Mutations in a nanobody designed against the ribosomal processing cysteine protease Prp

Target, Prp from Fusobacteriota (possibly a single domain): MTEITLIRQDEEIVEFYGWNHAEYGEHGSDILCAAISMILQQGAAGILEYLSIPATYSTNNETGFLRLDLKTPDEEKLEKLDMTIHSYNQIVLKNKREINAILGSMVVMLDQLKEQYPKYMKIFEEEAN

Starting nanobody: QVQLQESGGGLVQAGGSLRLSCTTSGFTRRYPYASWFRQAPGEEREFVGAIWWKEGITDYADSVEGRFTISRDNAKNTFYLQMNSLKTEDTAVYYCARRRPVINEGEPYSVLDVWGQGTQVTVSS

Predicted starting complex, target first:
């Protein structure tokens, strides 16, 4: 079972995370988990590398956990880039259209997989505090 | 292959102004961060300021904020450091850099840098 949470603020995705577990013994579930992992990683790489936005990115290979959080800059990345938090927030703001396109495309693909495999994945939507 | 060359260094009296240029060949959009550093004799290289190329957002070290301005000219593949109200402590070799963050699976977040050769700025009292 794969569980994905999308965190929205004013209808825009500002964070997403997921637990991507393949149940051992089901043929095809490993392929679905790999497809979901690539979709999530493409969303994260679009933000982190293509847009070069140093957002918080966390993974745990033992649990299948992956998280991207645009609300919170990664402090180590900011230090390496000599970037202030103020500039981080301005970069996010100035890239809202591109961020929404990247993450919107990610959600389109996740929704299509959920429609084909509803027993194997859930997508939750929450509002940011 | 990206290469950087600084120019515009020299000798200037305290309170004066100087403009440095950094021209690049093979410039790509994959180096979104353009920065200036400086190194005085016997000192560590220190950050001076930077510009996010696409967004035009700037950051400056506290010691130069309000006196130095970074700008860019996309058509010339060049970015600039305008230095005003110069002080003797601004004396250093100034380096330009272009920087790109990279994501490596299983590795810490990394930044790839390309550096210029440096240009001397000397501020006399």
């Amino acid at each position: 079972m794969t569980e994905i949470t999308l965190i929205r603020q004013d209808e825009e995705i500002v964070e997403f995370y997921g637990w991507n577990h393949a149940e051992y013994g089901e043929h095809g579930s490993d392929i679905l988990c790999a497809a979901i992992s690539m979709i999530l990683q493409q969303g994260a790489a679009g933000i982190l590398e293509y847009l070069s936005i140093p957002a918080t990115y966390s993974t745990n290979n033992e649990t299948g956990f992956l998280r991207l959080d645009l609300k919170t800059p990664d402090e180590e990345k900011l230090e390496k880039l000599d970037m202030t938090i103020h500039s981080y927030n301005q970069i996010v703001l100035k890239n809202k259209r591109e961020i929404n396109a990247i993450l919107g495309s990610m959600v389109v693909m996740l929704d299509q997989l959920k429609e084909q495999y509803p027993k194997y994945m859930k997508i939750f939507e929450e509002e940011a505090n | 292959q990206v290469q950087l060359q600084e120019s515009g260094g020299g000798l200037v009296q305290a309170g004066g102004s100087l403009r440095l240029s950094c021209t690049t060949s093979g410039f790509t959009r994959r180096y979104p961060y353009a920065s200036w550093f400086r190194q005085a004799p016997g000192e560590e290289r220190e950050f001076v300021g930077a510009i996010w190329w696409k967004e035009g957002i700037t950051d400056y070290a506290d010691s130069v904020e309000g006196r130095f301005t970074i700008s860019r000219d996309n058509a010339k593949n060049t970015f600039y450091l305008q230095m005003n109200s110069l002080k003797t402590e601004d004396t250093a070799v100034y380096y330009c850099a272009r920087r790109r963050p990279v994501i490596n699976e299983g590795e810490p977040y990394s930044v790839l840098d390309v550096w210029g050769q440096g240009t001397q700025v000397t501020v006399s009292s």

The site on Prp combines helical residues, including E49, K77, K80, L81, S87, I91 and K94, with loop residues around S52 and from D82 to T84. It offers hydrophobic side chains, charges of both signs and accessible backbone. All structures and changes in binding described here are computed, not measured in the lab. Numbering is sequential along each chain and follows no antibody scheme. Every mutation is in the binder, and the starting nanobody is the first running best.

Step 1. R99G and Y109D alter CDR3. Both original residues hydrogen-bond to target K80, while R99 also forms a salt bridge with D82 and Y109 rests against K77. Carrying these mutations, the binder is predicted to interact more weakly than the running best, which stays in place. Neither new residue keeps a steady contact, and binder D59 loses its bond to the target T84 backbone. Either mutation could be responsible.

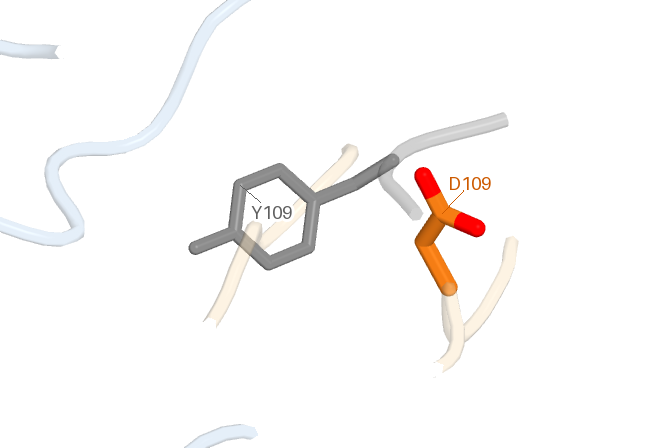
Y109D, with the old binder laid onto the new pose, the old side chain gray and the new one orange; target residues, blue in other close-ups, are too distant to appear. Each close-up shows one of several predicted models, with close polar atoms joined by dashes; the text goes by what most predictions agree on, which may be fewer bonds.

Step 2. K54G and I57V lie in CDR2, where K54 bonds to target N95 and E98 and I57 lies against S87, Q90 and I91. The pair is expected to leave binding about unchanged and is not kept. G54 has no lasting contact, V57 adds target K94, and the pose shifts, bringing binder Y109 against target L48 and P54. The lysine's bonds may be dispensable, or the new contacts may offset their loss.

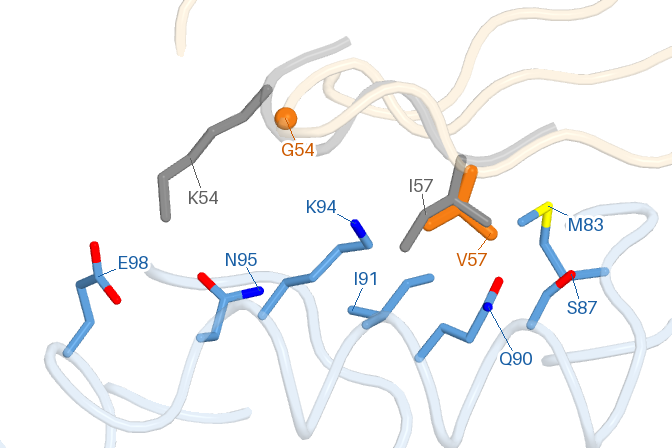
I57V and K54G, with target S87, Q90, I91, K94, N95 and E98.

Step 3. K54Y replaces the same lysine, and D59Y replaces a CDR2 aspartate that hydrogen-bonds to target T84 and S87. The variant's modelled grip is looser than before, and it is dropped. Y54 reaches target Y50 and L51, while Y59 bonds to the L81 backbone and touches D82, M83 and S87. Binder W52, E55 and I57 each lose a contact, suggesting that the added rings disturb the fit of CDR2.

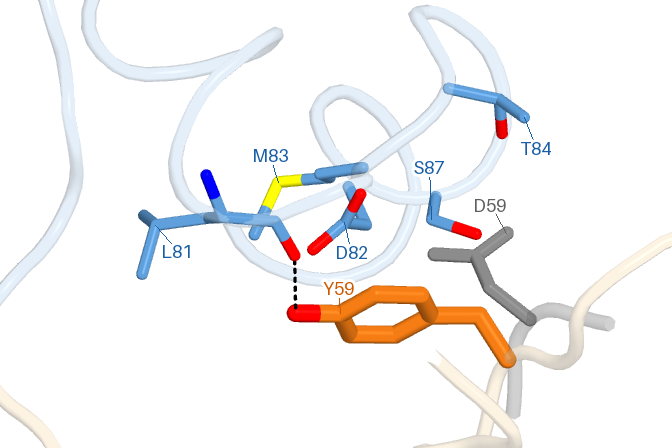
D59Y, with target L81, D82, M83, T84 and S87.

Step 4. R29E reverses a CDR1 charge that has no steady partner, and Y109F removes the hydroxyl from the tyrosine beside target K77 and K80. With both, the computed interaction roughly matches that of the running best, which is retained. F109 lies against target K77, K80 and L81 and still bonds to K80 through its own backbone, so the hydroxyl appears unnecessary.

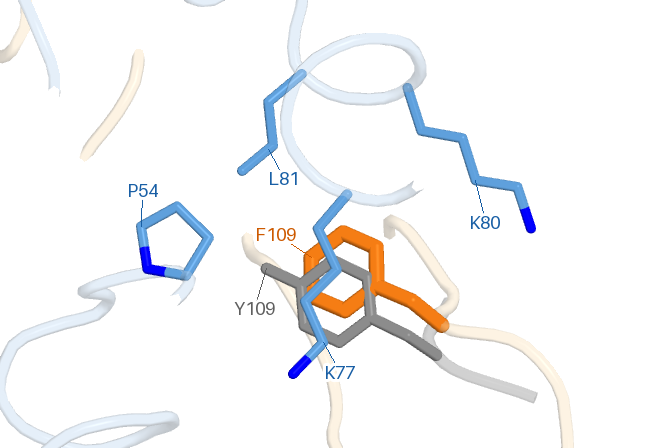
Y109F, with target P54, K77, K80 and L81.

Step 5. D59H changes the partner of target T84 and S87, and R99I changes the partner of K80 and D82. The prediction is that they greatly weaken binding, and both are discarded. The binder cannot be placed reliably, so its contacts are unknown. Isoleucine cannot form the salt bridge, and histidine may fit poorly where the smaller aspartate accepts hydrogen bonds.

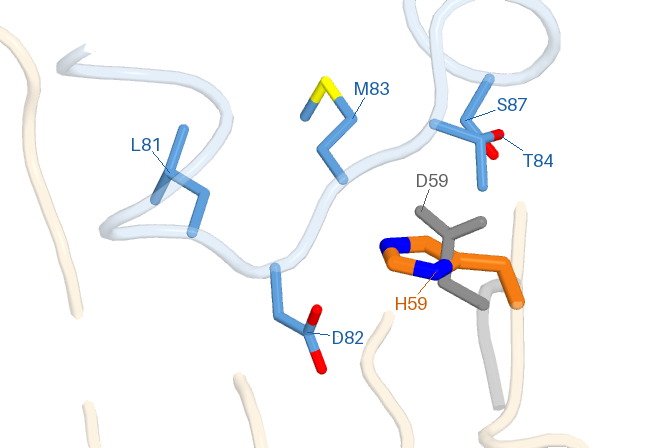
D59H, with target L81 through T84 and S87.

Step 6. Y33N shortens a CDR1 residue that touches target L81 and bonds to its backbone, while I57Q puts an amide beside target S87, Q90 and I91. This variant's predicted grip is far looser than before, and it is set aside. No dependable pose emerges to explain why, although losing the ring against L81 is one possibility.

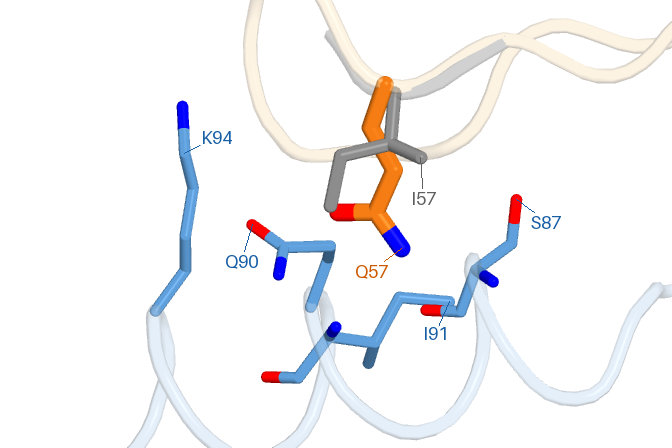
I57Q, with the variant laid onto the earlier design's pose beside target S87, Q90, I91 and K94.

Step 7. I57Q, again facing target S87, Q90 and I91, is now paired with G106D, at a CDR3 position without steady contact. Carrying these, the binder forms a stronger predicted interaction and becomes the running best. Q57 hydrogen-bonds to target S87 and K94, whereas D106 finds no partner. Glutamine plausibly suits this largely polar helix face, though an indirect effect of D106 cannot be excluded. The result also points to Y33N as the likelier liability in step 6.

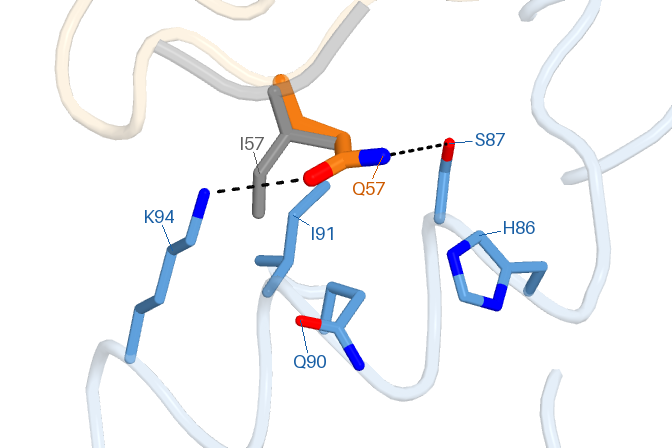
I57Q, with target H86, S87, Q90, I91 and K94.

Step 8. S110D and V111Q change neighbours in CDR3, where S110 grazes target K77 and V111 sits against K80 and L81. Together they are expected to weaken binding, and neither is kept. The new residues make no steady contact, and binder I103 loses its backbone bond to target E49. A small hydrophobic side chain probably covers L81 better than glutamine does.

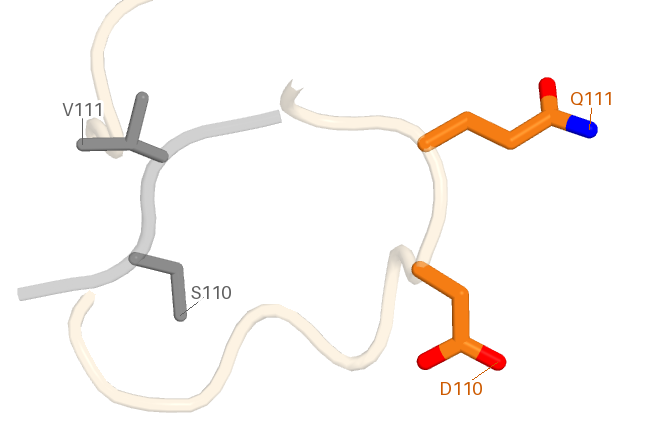
V111Q and S110D, with the old binder laid onto the new pose and no target residue near enough to draw.

Step 9. P32L in CDR1 and P101H in CDR3 replace prolines that both rest on target S52. The variant's computed grip is much looser than before, so the running best stands. Its pose is too uncertain for contacts to be assigned. The prolines may hold their loops in shape, or larger side chains may not fit beside S52.

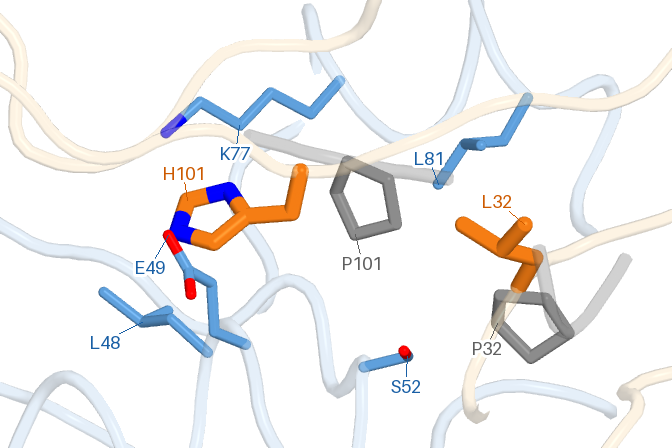
P101H and P32L, with target L48, E49, S52, K77 and L81.

Step 10. D59Y again replaces the partner of target T84 and S87. Y109W enlarges a residue that now touches target D74 and E76 and bonds through its backbone to K80. With these mutations, the modelled interaction is far weaker than that of the running best, and they are rejected. No reliable pose is found. Losing the aspartate's bonds is a recurring suspect, but the bulky tryptophan may contribute.

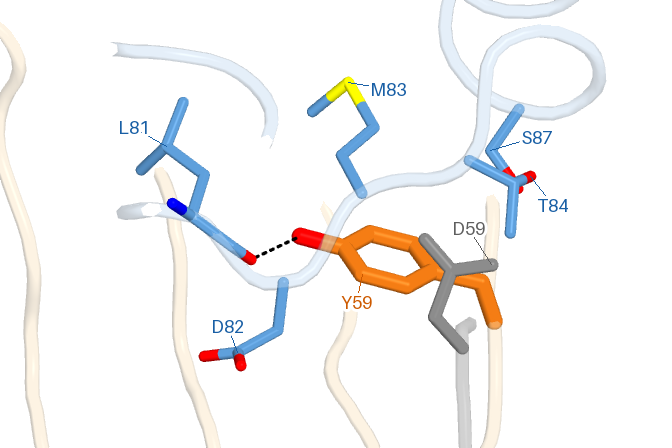
D59Y, with target L81 through T84 and S87.

Step 11. Y33R replaces a tyrosine that now contacts target L81 and M83 and bonds to the S52 backbone. K54N replaces the partner of target N95 and E98. The pair is predicted to strengthen binding and joins the running best. R33 stays against L81 and M83 and hydrogen-bonds to the backbone of target L81 and D82, while N54 has no steady contact. Arginine seems the likelier contributor, since its long stem can cover hydrophobic residues while its tip donates bonds to backbone carbonyls.

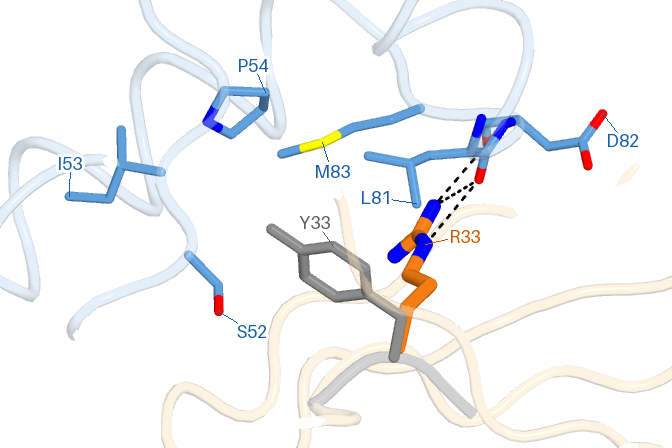
Y33R, with target S52, I53, P54, L81, D82 and M83.

Step 12. D59S shortens the residue bonded to target T84 and S87, and Y109R changes one that currently lacks a steady contact. The variant's expected grip is far looser than before, and it is not carried forward. There is no trustworthy pose to inspect. Because a small replacement at 59 fares poorly as well as large ones, the carboxylate itself probably matters, though each comes with a second mutation.

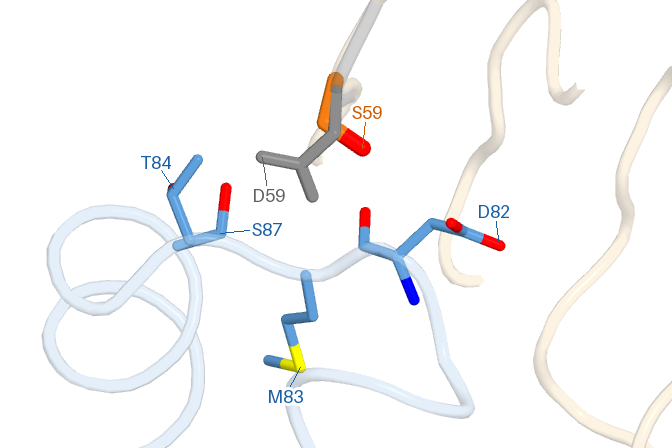
D59S, with the variant laid onto the earlier design's pose beside target D82, M83, T84 and S87.

Step 13. R99L removes the arginine that bonds to the backbone of target K80 and L81 and pairs with D82. P101K replaces the proline against target S52, P54 and L81. These mutations are computed to weaken binding sharply and are dropped. The pose shifts, L99 only brushes target L81, K101 scarcely reaches E49 and S52, and binder R33 and V102 lose contacts. Lost charge pairing at 99 and a more flexible CDR3 could both contribute.

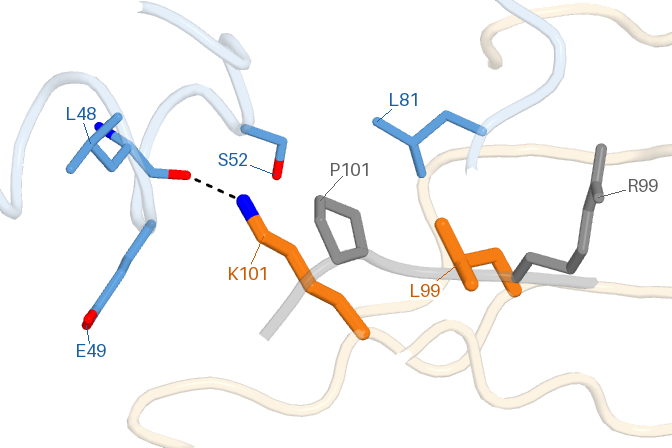
P101K and R99L, with the old binder laid onto the new pose beside target L48, E49, S52 and L81.

Step 14. W52S removes the CDR2 ring that lies against target S52, M83 and I91, and S110R places a positive charge at a position touching target K77. Carrying both, the binder has a much weaker predicted interaction than the running best, which is unchanged. Its placement is uncertain. Uncovering the hydrophobic M83 and I91 is a plausible cause, as is repulsion from K77.

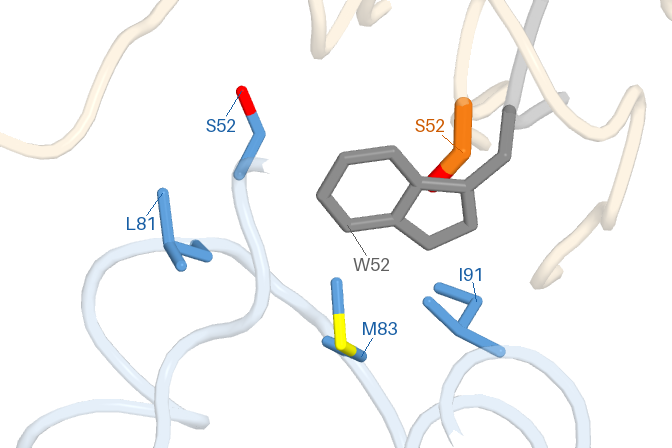
Binder W52S, with target S52, L81, M83 and I91.

Step 15. R33Q changes the residue bonded to the backbone of target L81 and D82, and Q57I restores isoleucine where glutamine bonds to target S87 and K94. The modelled grip is looser than before, so R33 and Q57 stay. Q33 keeps only the bond to L81, and I57 touches the helix without hydrogen-bonding to it. This fits the proposed value of polar contacts at both positions but does not separate them.

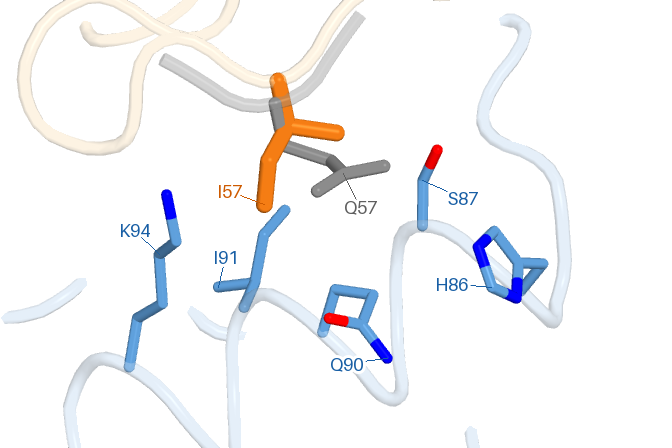
Q57I, with target H86, S87, Q90, I91 and K94.

Step 16. R99K exchanges the basic residue that engages target K80, L81 and D82, and N104I alters a CDR3 position with no steady contact. The pair is expected to strengthen binding and is adopted. K99 retains the salt bridge to D82, the bond to the K80 backbone and the contact with L81, while binder framework residue F37 now meets D82. I104 finds no partner. A positive charge at 99 appears to preserve the main interactions, but the contacts do not clearly explain the gain.

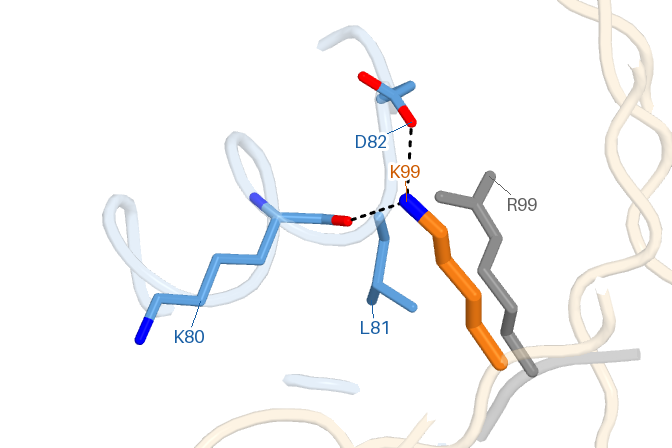
R99K, with target K80, L81 and D82.

The overall best design comes from step 16 and carries Y33R, K54N, I57Q, R99K, N104I and G106D. It is predicted to bind far better than the starting nanobody, and its interface is modelled with confidence.

Final nanobody: QVQLQESGGGLVQAGGSLRLSCTTSGFTRRYPRASWFRQAPGEEREFVGAIWWNEGQTDYADSVEGRFTISRDNAKNTFYLQMNSLKTEDTAVYYCARKRPVIIEDEPYSVLDVWGQGTQVTVSS

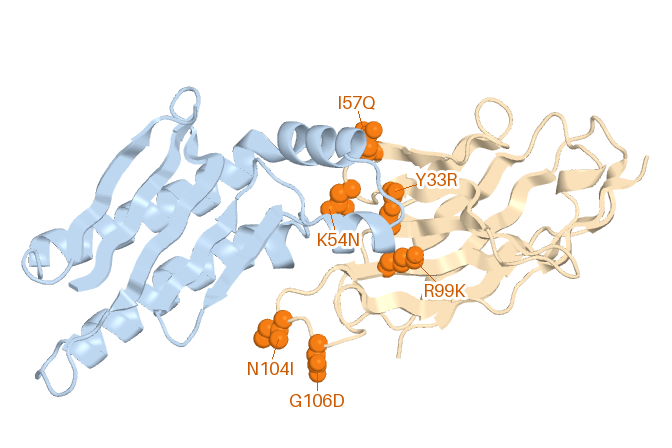
The whole final complex, with the target pale blue, the binder pale orange and side chains that differ from the start as orange spheres.

The predictions favour a binder that surrounds target K80 to T84 with polar partners. This means arginine at binder position 33 for the exposed backbone, a positive charge at 99 for D82, and aspartate at 59 for T84 and nearby S87. Glutamine at binder position 57 extends the hydrogen bonding to target S87 and K94. Alongside these, the favoured design keeps the large ring of W52 over target M83 and I91, the compact P32 and P101 against target S52, and the hydrophobic V111 against target L81. Binder position 54 can do without its lysine, and 109 tolerates phenylalanine.

The predictions argue against replacing binder D59, removing the charge at 99, putting a neutral amide at 33, enlarging the two prolines, or making 52 and 111 polar while adding charge at 110. Because every step combines two mutations, each preference for a single position remains an inference, best supported at 59 and 99, where several variants agree.